# Designing a nanobody against an ABM domain-containing protein

The target is an ABM domain-containing protein from the PVC group.

Target sequence: MIEIKTIAEFRVKGDQTEAFRSMLAGALVETRSFEGYKGVDIFEDQEKSVFYELSNWGSHSDYDRYLAWRTEQGIGDLLGPMLGGGFPEGFGVRKFEKADI

Starting nanobody, numbered sequentially along the chain: EVQLVESGGGLVQAGGSLRLSCAASGRTSSIAVVGWFRQAPGKERTFVARIGWRSGRTYYADSVKGRFTISRDNAKNTVYLQMNSLKPEDTAIYYCAAIALLPDSRLKRYWGQGTQVTVSS

In silico complex, binder last:
Amino acid sequence: MIEIKTIAEFRVKGDQTEAFRSMLAGALVETRSFEGYKGVDIFEDQEKSVFYELSNWGSHSDYDRYLAWRTEQGIGDLLGPMLGGGFPEGFGVRKFEKADI
Amino acid sequence: EVQLVESGGGLVQAGGSLRLSCAASGRTSSIAVVGWFRQAPGKERTFVARIGWRSGRTYYADSVKGRFTISRDNAKNTVYLQMNSLKPEDTAIYYCAAIALLPDSRLKRYWGQGTQVTVSS
Repeated sequence: MIEIKTIAEFRVKGDQTEAFRSMLAGALVETRSFEGYKGVDIFEDQEKSVFYELSNWGSHSDYDRYLAWRTEQGIGDLLGPMLGGGFPEGFGVRKFEKADI
Repeated sequence: EVQLVESGGGLVQAGGSLRLSCAASGRTSSIAVVGWFRQAPGKERTFVARIGWRSGRTYYADSVKGRFTISRDNAKNTVYLQMNSLKPEDTAIYYCAAIALLPDSRLKRYWGQGTQVTVSS
């Protein structure tokens, strides 16, 4: 098992940032209980209306299972109206393994 | 790539039934969820139902609960929408949609062409 970091990018419409913050805070309650979750930090570029979710997971498969679960739960229906490109195009994620430096 | 082909639409009397099919092909192992949306004339496309590709867990819009059933045939890579007790307000173009989880954890949505369902009173 290789612990990973994910960086998720949400390109939020300028007039939707308050709604997005509320949605994200609520969703994180469930995220913190999901198998393999290790932590999360949220960063905002207010000028560009972009949010970055930096999260840690126990493995690549733990995160993929989480993302699939969110997708079937309908997170796209909530996010679509809030994102500049809609869902999933206004959402991006990359997974990383820690470099040994 | 994922391709989706809908079938089963048509004209039906109120109170009747129809069964829609959505056949998936291509990289179907990457599919996370398949579902149905509908669009009435002059309206926005709205969620109807979806099923988790691996989990089989189902989700329905309130307006169709108890009347519509989504199901999946694993052997045929096909998703069905059984529509019972149809009403004139169910008239719409019904679209199959899938969301795939790509190897680098990117999500991609695919749409079918749509199939017309018309419910006459």

None of these binders has been made or tested, so every structure and binding effect is a computed prediction.

## 1. R57L

Binder R57, in CDR2, only grazes target E72. Here R57L keeps predicted binding about steady. Leucine grazes the same residue, which suggests that the arginine's charge contributes little in this pose. The starting design stays.

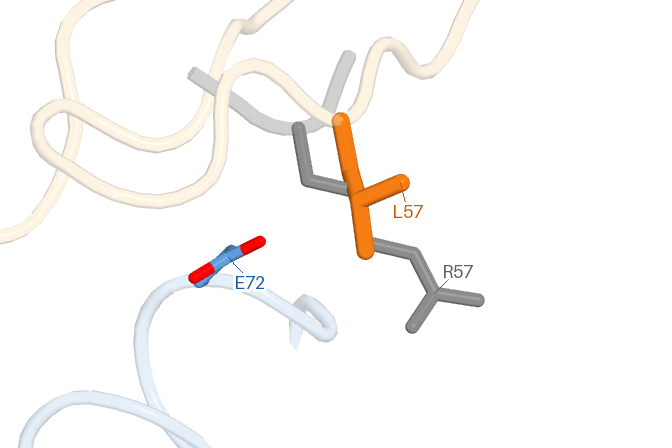
R57L beside target E72, with the old side chain gray, the new one orange and the target's residues blue. These views use one predicted model apiece and draw its polar contacts as dashes; some don't hold up in repeat predictions, and the text doesn't count them.

## 2. R50L+S55W+L107Q

In CDR2, R50 forms a salt bridge with target D77, rests on E72 and hydrogen-bonds to the backbone of E72 and Q73, while S55 hydrogen-bonds to E72. In CDR3, L107 lies against target L67, F87, P88 and F91.

The variant is predicted to fall far short of the best design so far, and is dropped. No reliable pose emerges. Removing a paired charge, enlarging a small polar residue and putting an amide in a hydrophobic patch could each be responsible.

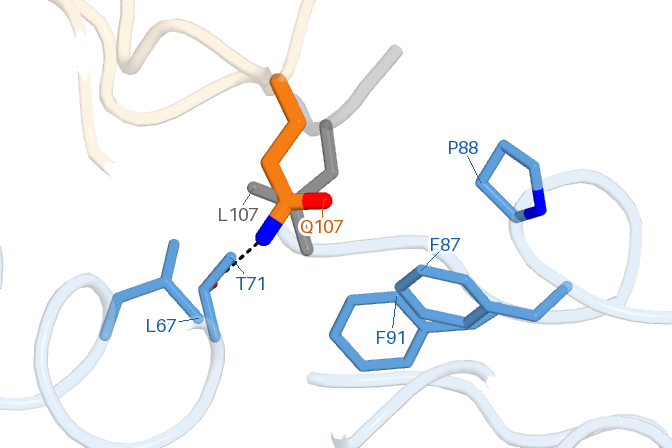
L107Q with target L67, T71, F87, P88 and F91.

## 3. G52T

Binder G52, in CDR2, scarcely reaches target E72. For the binder carrying G52T, predicted association is strongly disfavored, so glycine stays.

Threonine packs against E72, but binder V33 and S55 lose their contacts with it, and A32 leaves target A68. New contacts elsewhere, including a salt bridge from binder R109 to target E89, do not compensate. The added side chain probably crowds its neighbors out of position.

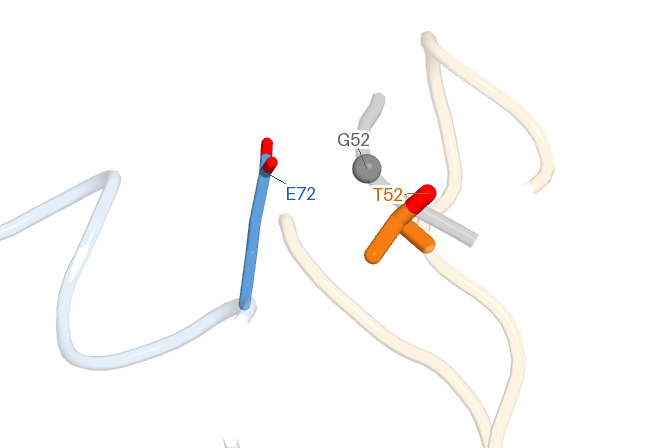
G52T beside target E72.

## 4. S105V+K108Y+R109V

In CDR3, S105 hydrogen-bonds to target D64 and K95 and lies against K95. Binder K108 brushes target P88, and R109 rests on it.

Introducing these mutations sharply lowers predicted affinity, and they are discarded. The complex cannot be modelled with confidence. Valine lacks serine's hydroxyl, a plausible cause, though the other mutations may contribute.

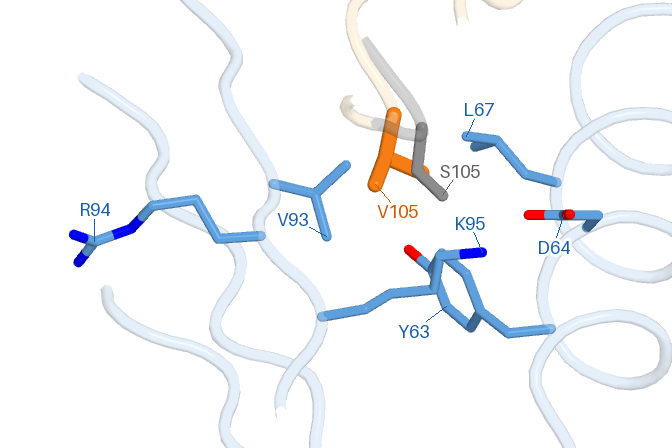
S105V with target Y63, D64, L67, V93, R94 and K95.

## 5. D104F

Binder D104, in CDR3, makes only glancing contact with target V93. Here D104F raises predicted binding and gives the new best design so far. Phenylalanine is just as marginally in touch with V93, so the contacts do not explain the gain.

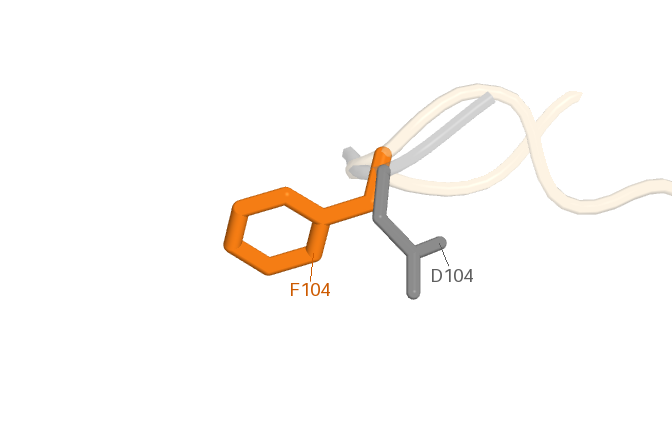
D104F, with no target residue close enough to be drawn.

## 6. Y59R+L107V

Binder Y59, in CDR2, lies against target E72 and Q73, while L107 covers target L67, F87, P88 and F91. In the prediction, this variant greatly underperforms the best design so far and is set aside.

R59 hardly reaches target D77. V107 keeps F87 and P88 but loses L67 and F91, and contacts shift elsewhere. Valine may be too short for this hydrophobic patch, although its effect cannot be separated from the arginine's.

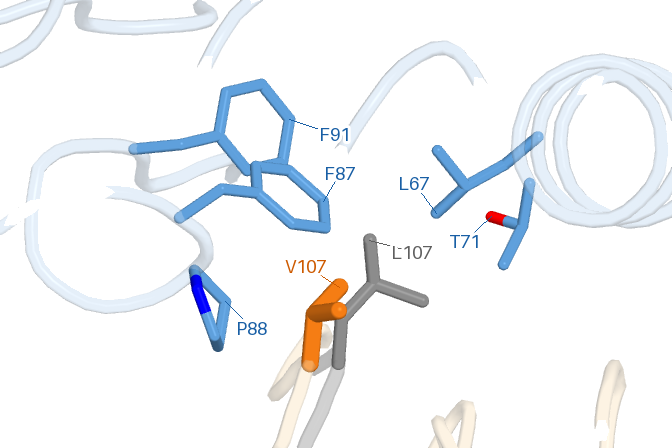
L107V with target L67, T71, F87, P88 and F91.

## 7. S29D+L102G+F104D

Binder S29 in CDR1 and L102 in CDR3 have no stable target contact, and F104 skims target V93. With these mutations, association is predicted to be far less favorable, and none is kept.

The new residues make no lasting contact. However, binder L101 leaves target D64 and L67, S105 loses its bond to D64, and binder R106 bonds to the target's E89 backbone while approaching the like-charged target R11. A flexible glycine may let CDR3 rearrange, but it is not tested alone.

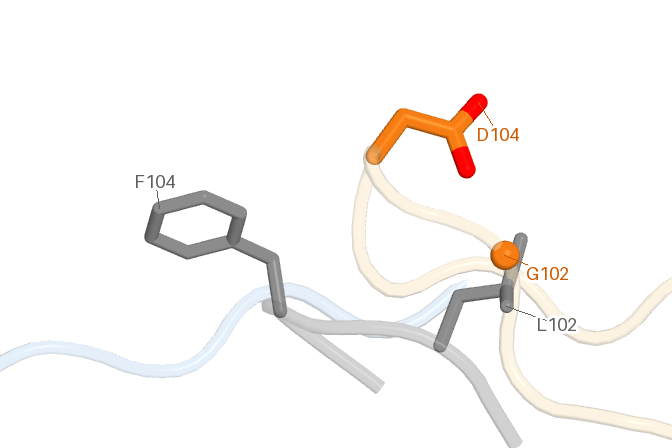
F104D and L102G, with the old binder laid onto the new pose and no target residue close enough to be drawn.

## 8. L101M

Binder L101, in CDR3, packs against D64 and L67 on a target helix. Introducing L101M lowers predicted affinity, so leucine stays. Methionine keeps these contacts and also reaches target A68. The contacts do not account for the decline: touching more of the target need not improve a design.

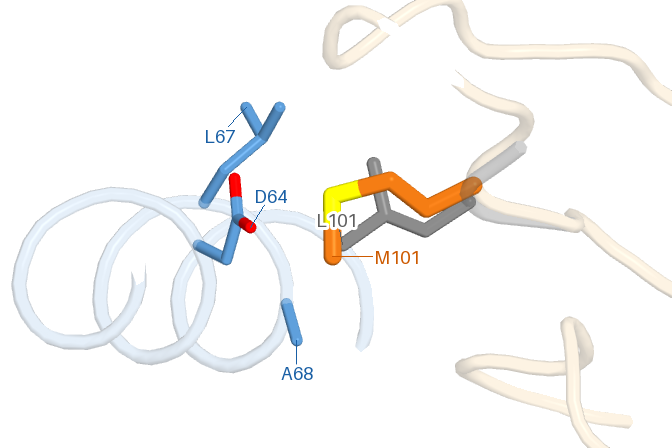
L101M with target D64, L67 and A68.

## 9. A32L+Y59K

In the current model, A32 in CDR1 just grazes target T71, and Y59 rests on target E72 and Q73. Here A32L+Y59K raises predicted binding, and both mutations carry forward.

L32 packs against target A68 and T71, and K59 forms a salt bridge with target D77. Binder R54 gains a backbone hydrogen bond with target E72, while V33 leaves E72 and R50 loses its bonds to the target backbone. Fuller packing and charge pairing plausibly outweigh these losses, but neither mutation can claim the credit alone.

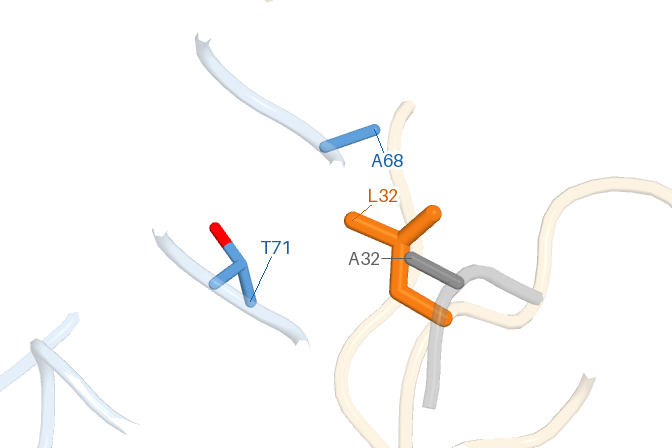
A32L with target A68 and T71.

## 10. I99M+S105K+L107F

In CDR3, I99 packs against target T71 and F87, S105 bonds to target D64 and K95, and L107 occupies the hydrophobic patch. The variant is predicted to trail the best design so far by a wide margin, and is dropped.

No dependable pose is found. Lysine could be repelled by target K95, and phenylalanine or methionine may fit the patch poorly.

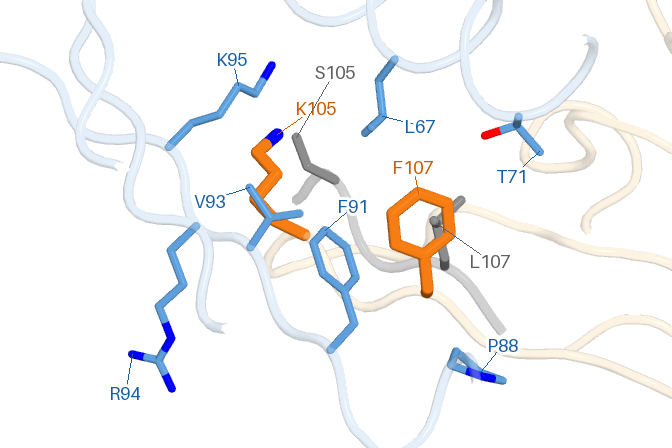
L107F and S105K with target L67, T71, P88, F91, V93, R94 and K95.

## 11. L101M

In the design that now includes A32L+Y59K, L101 packs only against target D64. For the binder carrying L101M, predicted association is on par with the best design so far, which stays.

Methionine again spans target D64, L67 and A68. Leucine does less in this background, which may be why replacing it now costs nothing.

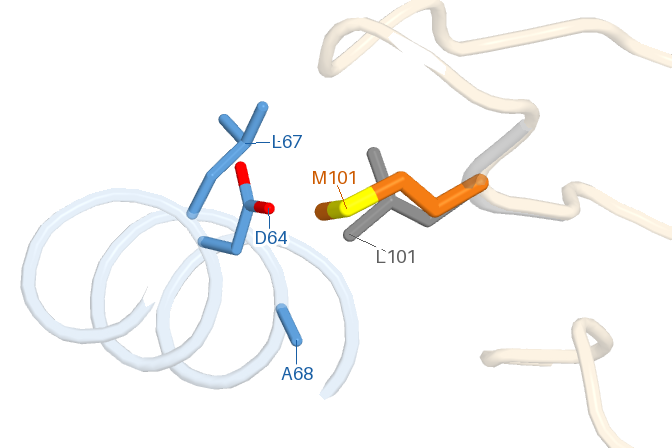
L101M with target D64, L67 and A68.

## 12. S105L

Binder S105 hydrogen-bonds to target D64 and K95. Introducing S105L greatly lowers predicted affinity, and serine is retained.

The variant has no trustworthy pose. Because this mutation stands alone, the loss can be assigned to position 105. The site between these charged target residues probably needs a small hydrogen-bonding side chain, and leucine is both larger and nonpolar.

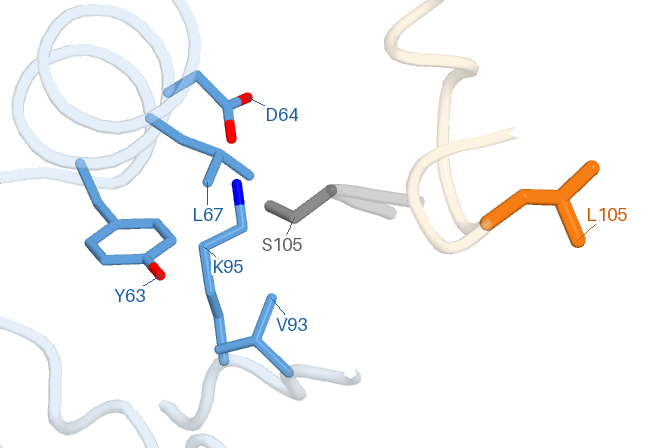
S105L with target Y63, D64, L67, V93 and K95, the variant laid onto the earlier design's pose.

## 13. S29D+K59Y+F104D

Binder S29 has no steady contact, K59 pairs with target D77, and F104 brushes target V93. Here the combination lowers predicted binding steeply and is discarded.

Y59 returns to target E72 and Q73, giving up the salt bridge, while D29 and D104 make little or no contact. Binder V33 and R50 regain contacts around target E72, but S105 stops bonding to target D64 and K95. These lost polar interactions may explain the decline.

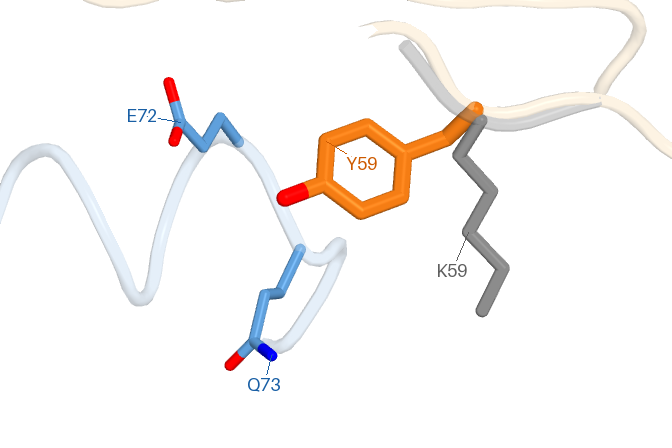
K59Y with target E72 and Q73, the old binder laid onto the new pose.

## 14. L101M+F104D+R106N

Binder L101 rests on target D64, F104 skims target V93, and R106, also in CDR3, has no stable contact. This variant is predicted to outperform the best design so far and replaces it.

M101 covers target D64, L67 and A68, and D104 grazes target V93 and K95. N106 packs against V93 and hydrogen-bonds to its backbone, while binder V33 gains target T71 and E72. A short amide suits the exposed edge of a strand, making N106 a plausible contributor, though it is not tested alone.

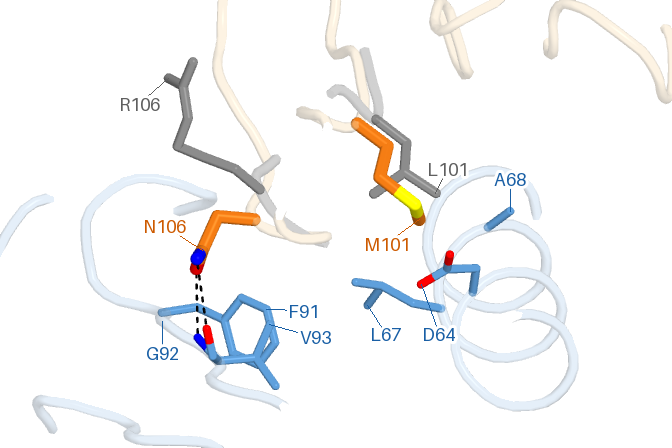
L101M and R106N with target D64, L67, A68, F91, G92 and V93.

## 15. L32M+S105L

Binder L32 packs against target A68 and T71, and S105 bonds to target D64 and K95. For the binder carrying L32M+S105L, predicted association is heavily disfavored, and neither mutation is kept.

M32 shifts to target L67 and A68. L105 lies against K95 without hydrogen bonding. CDR2 also rearranges: R57 gains a salt bridge with target E72, while K59 loses its own with target D77. Given its earlier effect alone, S105L is the likelier cause.

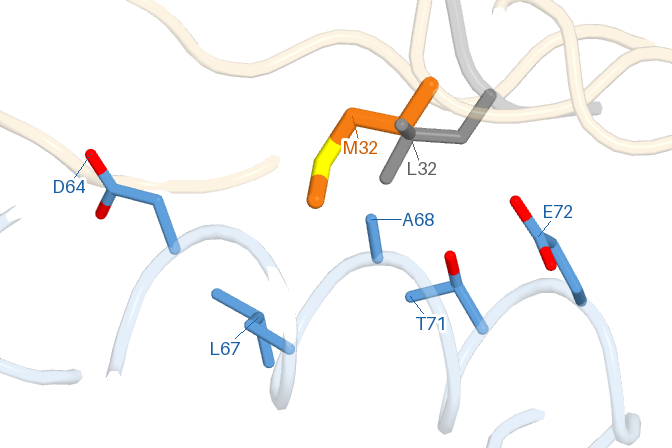
L32M with target D64, L67, A68, T71 and E72.

## 16. S55H+R57Y+S105D

Binder S55 hydrogen-bonds to target E72, R57 now rests on target Q73, and S105 links target D64 and K95. Introducing these mutations sharply lowers predicted affinity, so they are dropped.

H55 and Y57 preserve their predecessors' contacts, though binder V33 leaves E72. D105 forms a salt bridge with K95 but sits near the negative D64. A charge here probably repels one neighbor while attracting the other, whereas a neutral hydroxyl can bond to either.

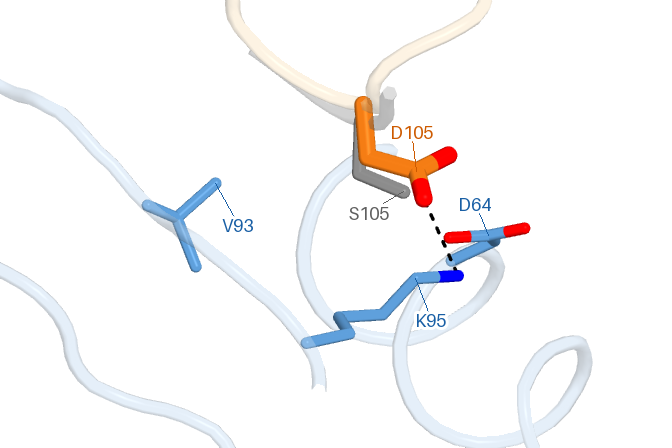
S105D with target D64, V93 and K95.

## The resulting design

The best design overall is variant 14, which differs from the start by A32L+Y59K+L101M+R106N, with position 104 back to aspartate. It has a confidently modelled interface and is predicted to bind far better than the starting nanobody.

Final sequence: EVQLVESGGGLVQAGGSLRLSCAASGRTSSILVVGWFRQAPGKERTFVARIGWRSGRTKYADSVKGRFTISRDNAKNTVYLQMNSLKPEDTAIYYCAAIAMLPDSNLKRYWGQGTQVTVSS

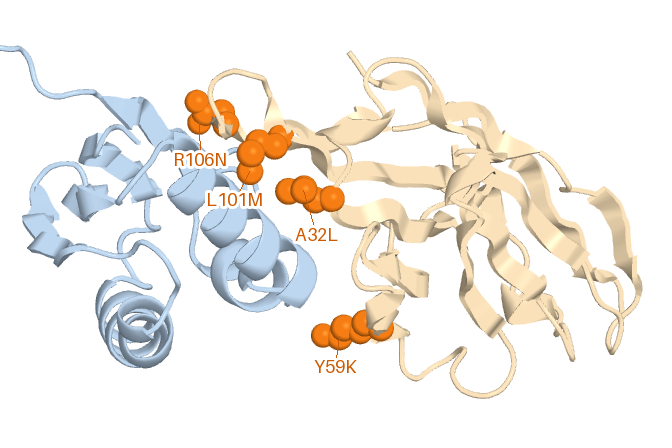
The whole final complex, with the target pale blue, the binder pale orange and the side chains that differ from the start as orange spheres.

## What this target wants from a binder

The predictions most clearly favor serine at binder position 105, between target D64 and K95. Every variant with a hydrophobic or charged replacement fares far worse. Nearby, they favor a design with N106 bonding to the target's V93 backbone.

They also favor aliphatic side chains over the target's helix and hydrophobic patch: binder L32 on A68 and T71, I99 on F87, and L107 on L67, F87 and P88. Variants replacing L107 all fare poorly, though always with other mutations present. Position 101 accepts leucine or methionine, depending on the background.

In CDR2, the favored arrangement has positive R50 and K59 facing target D77, S55 bonding to target E72, and glycine at 52. The predictions argue against crowding position 52, disturbing the hydrogen bonds of S105, or adding a salt bridge that brings like charges together.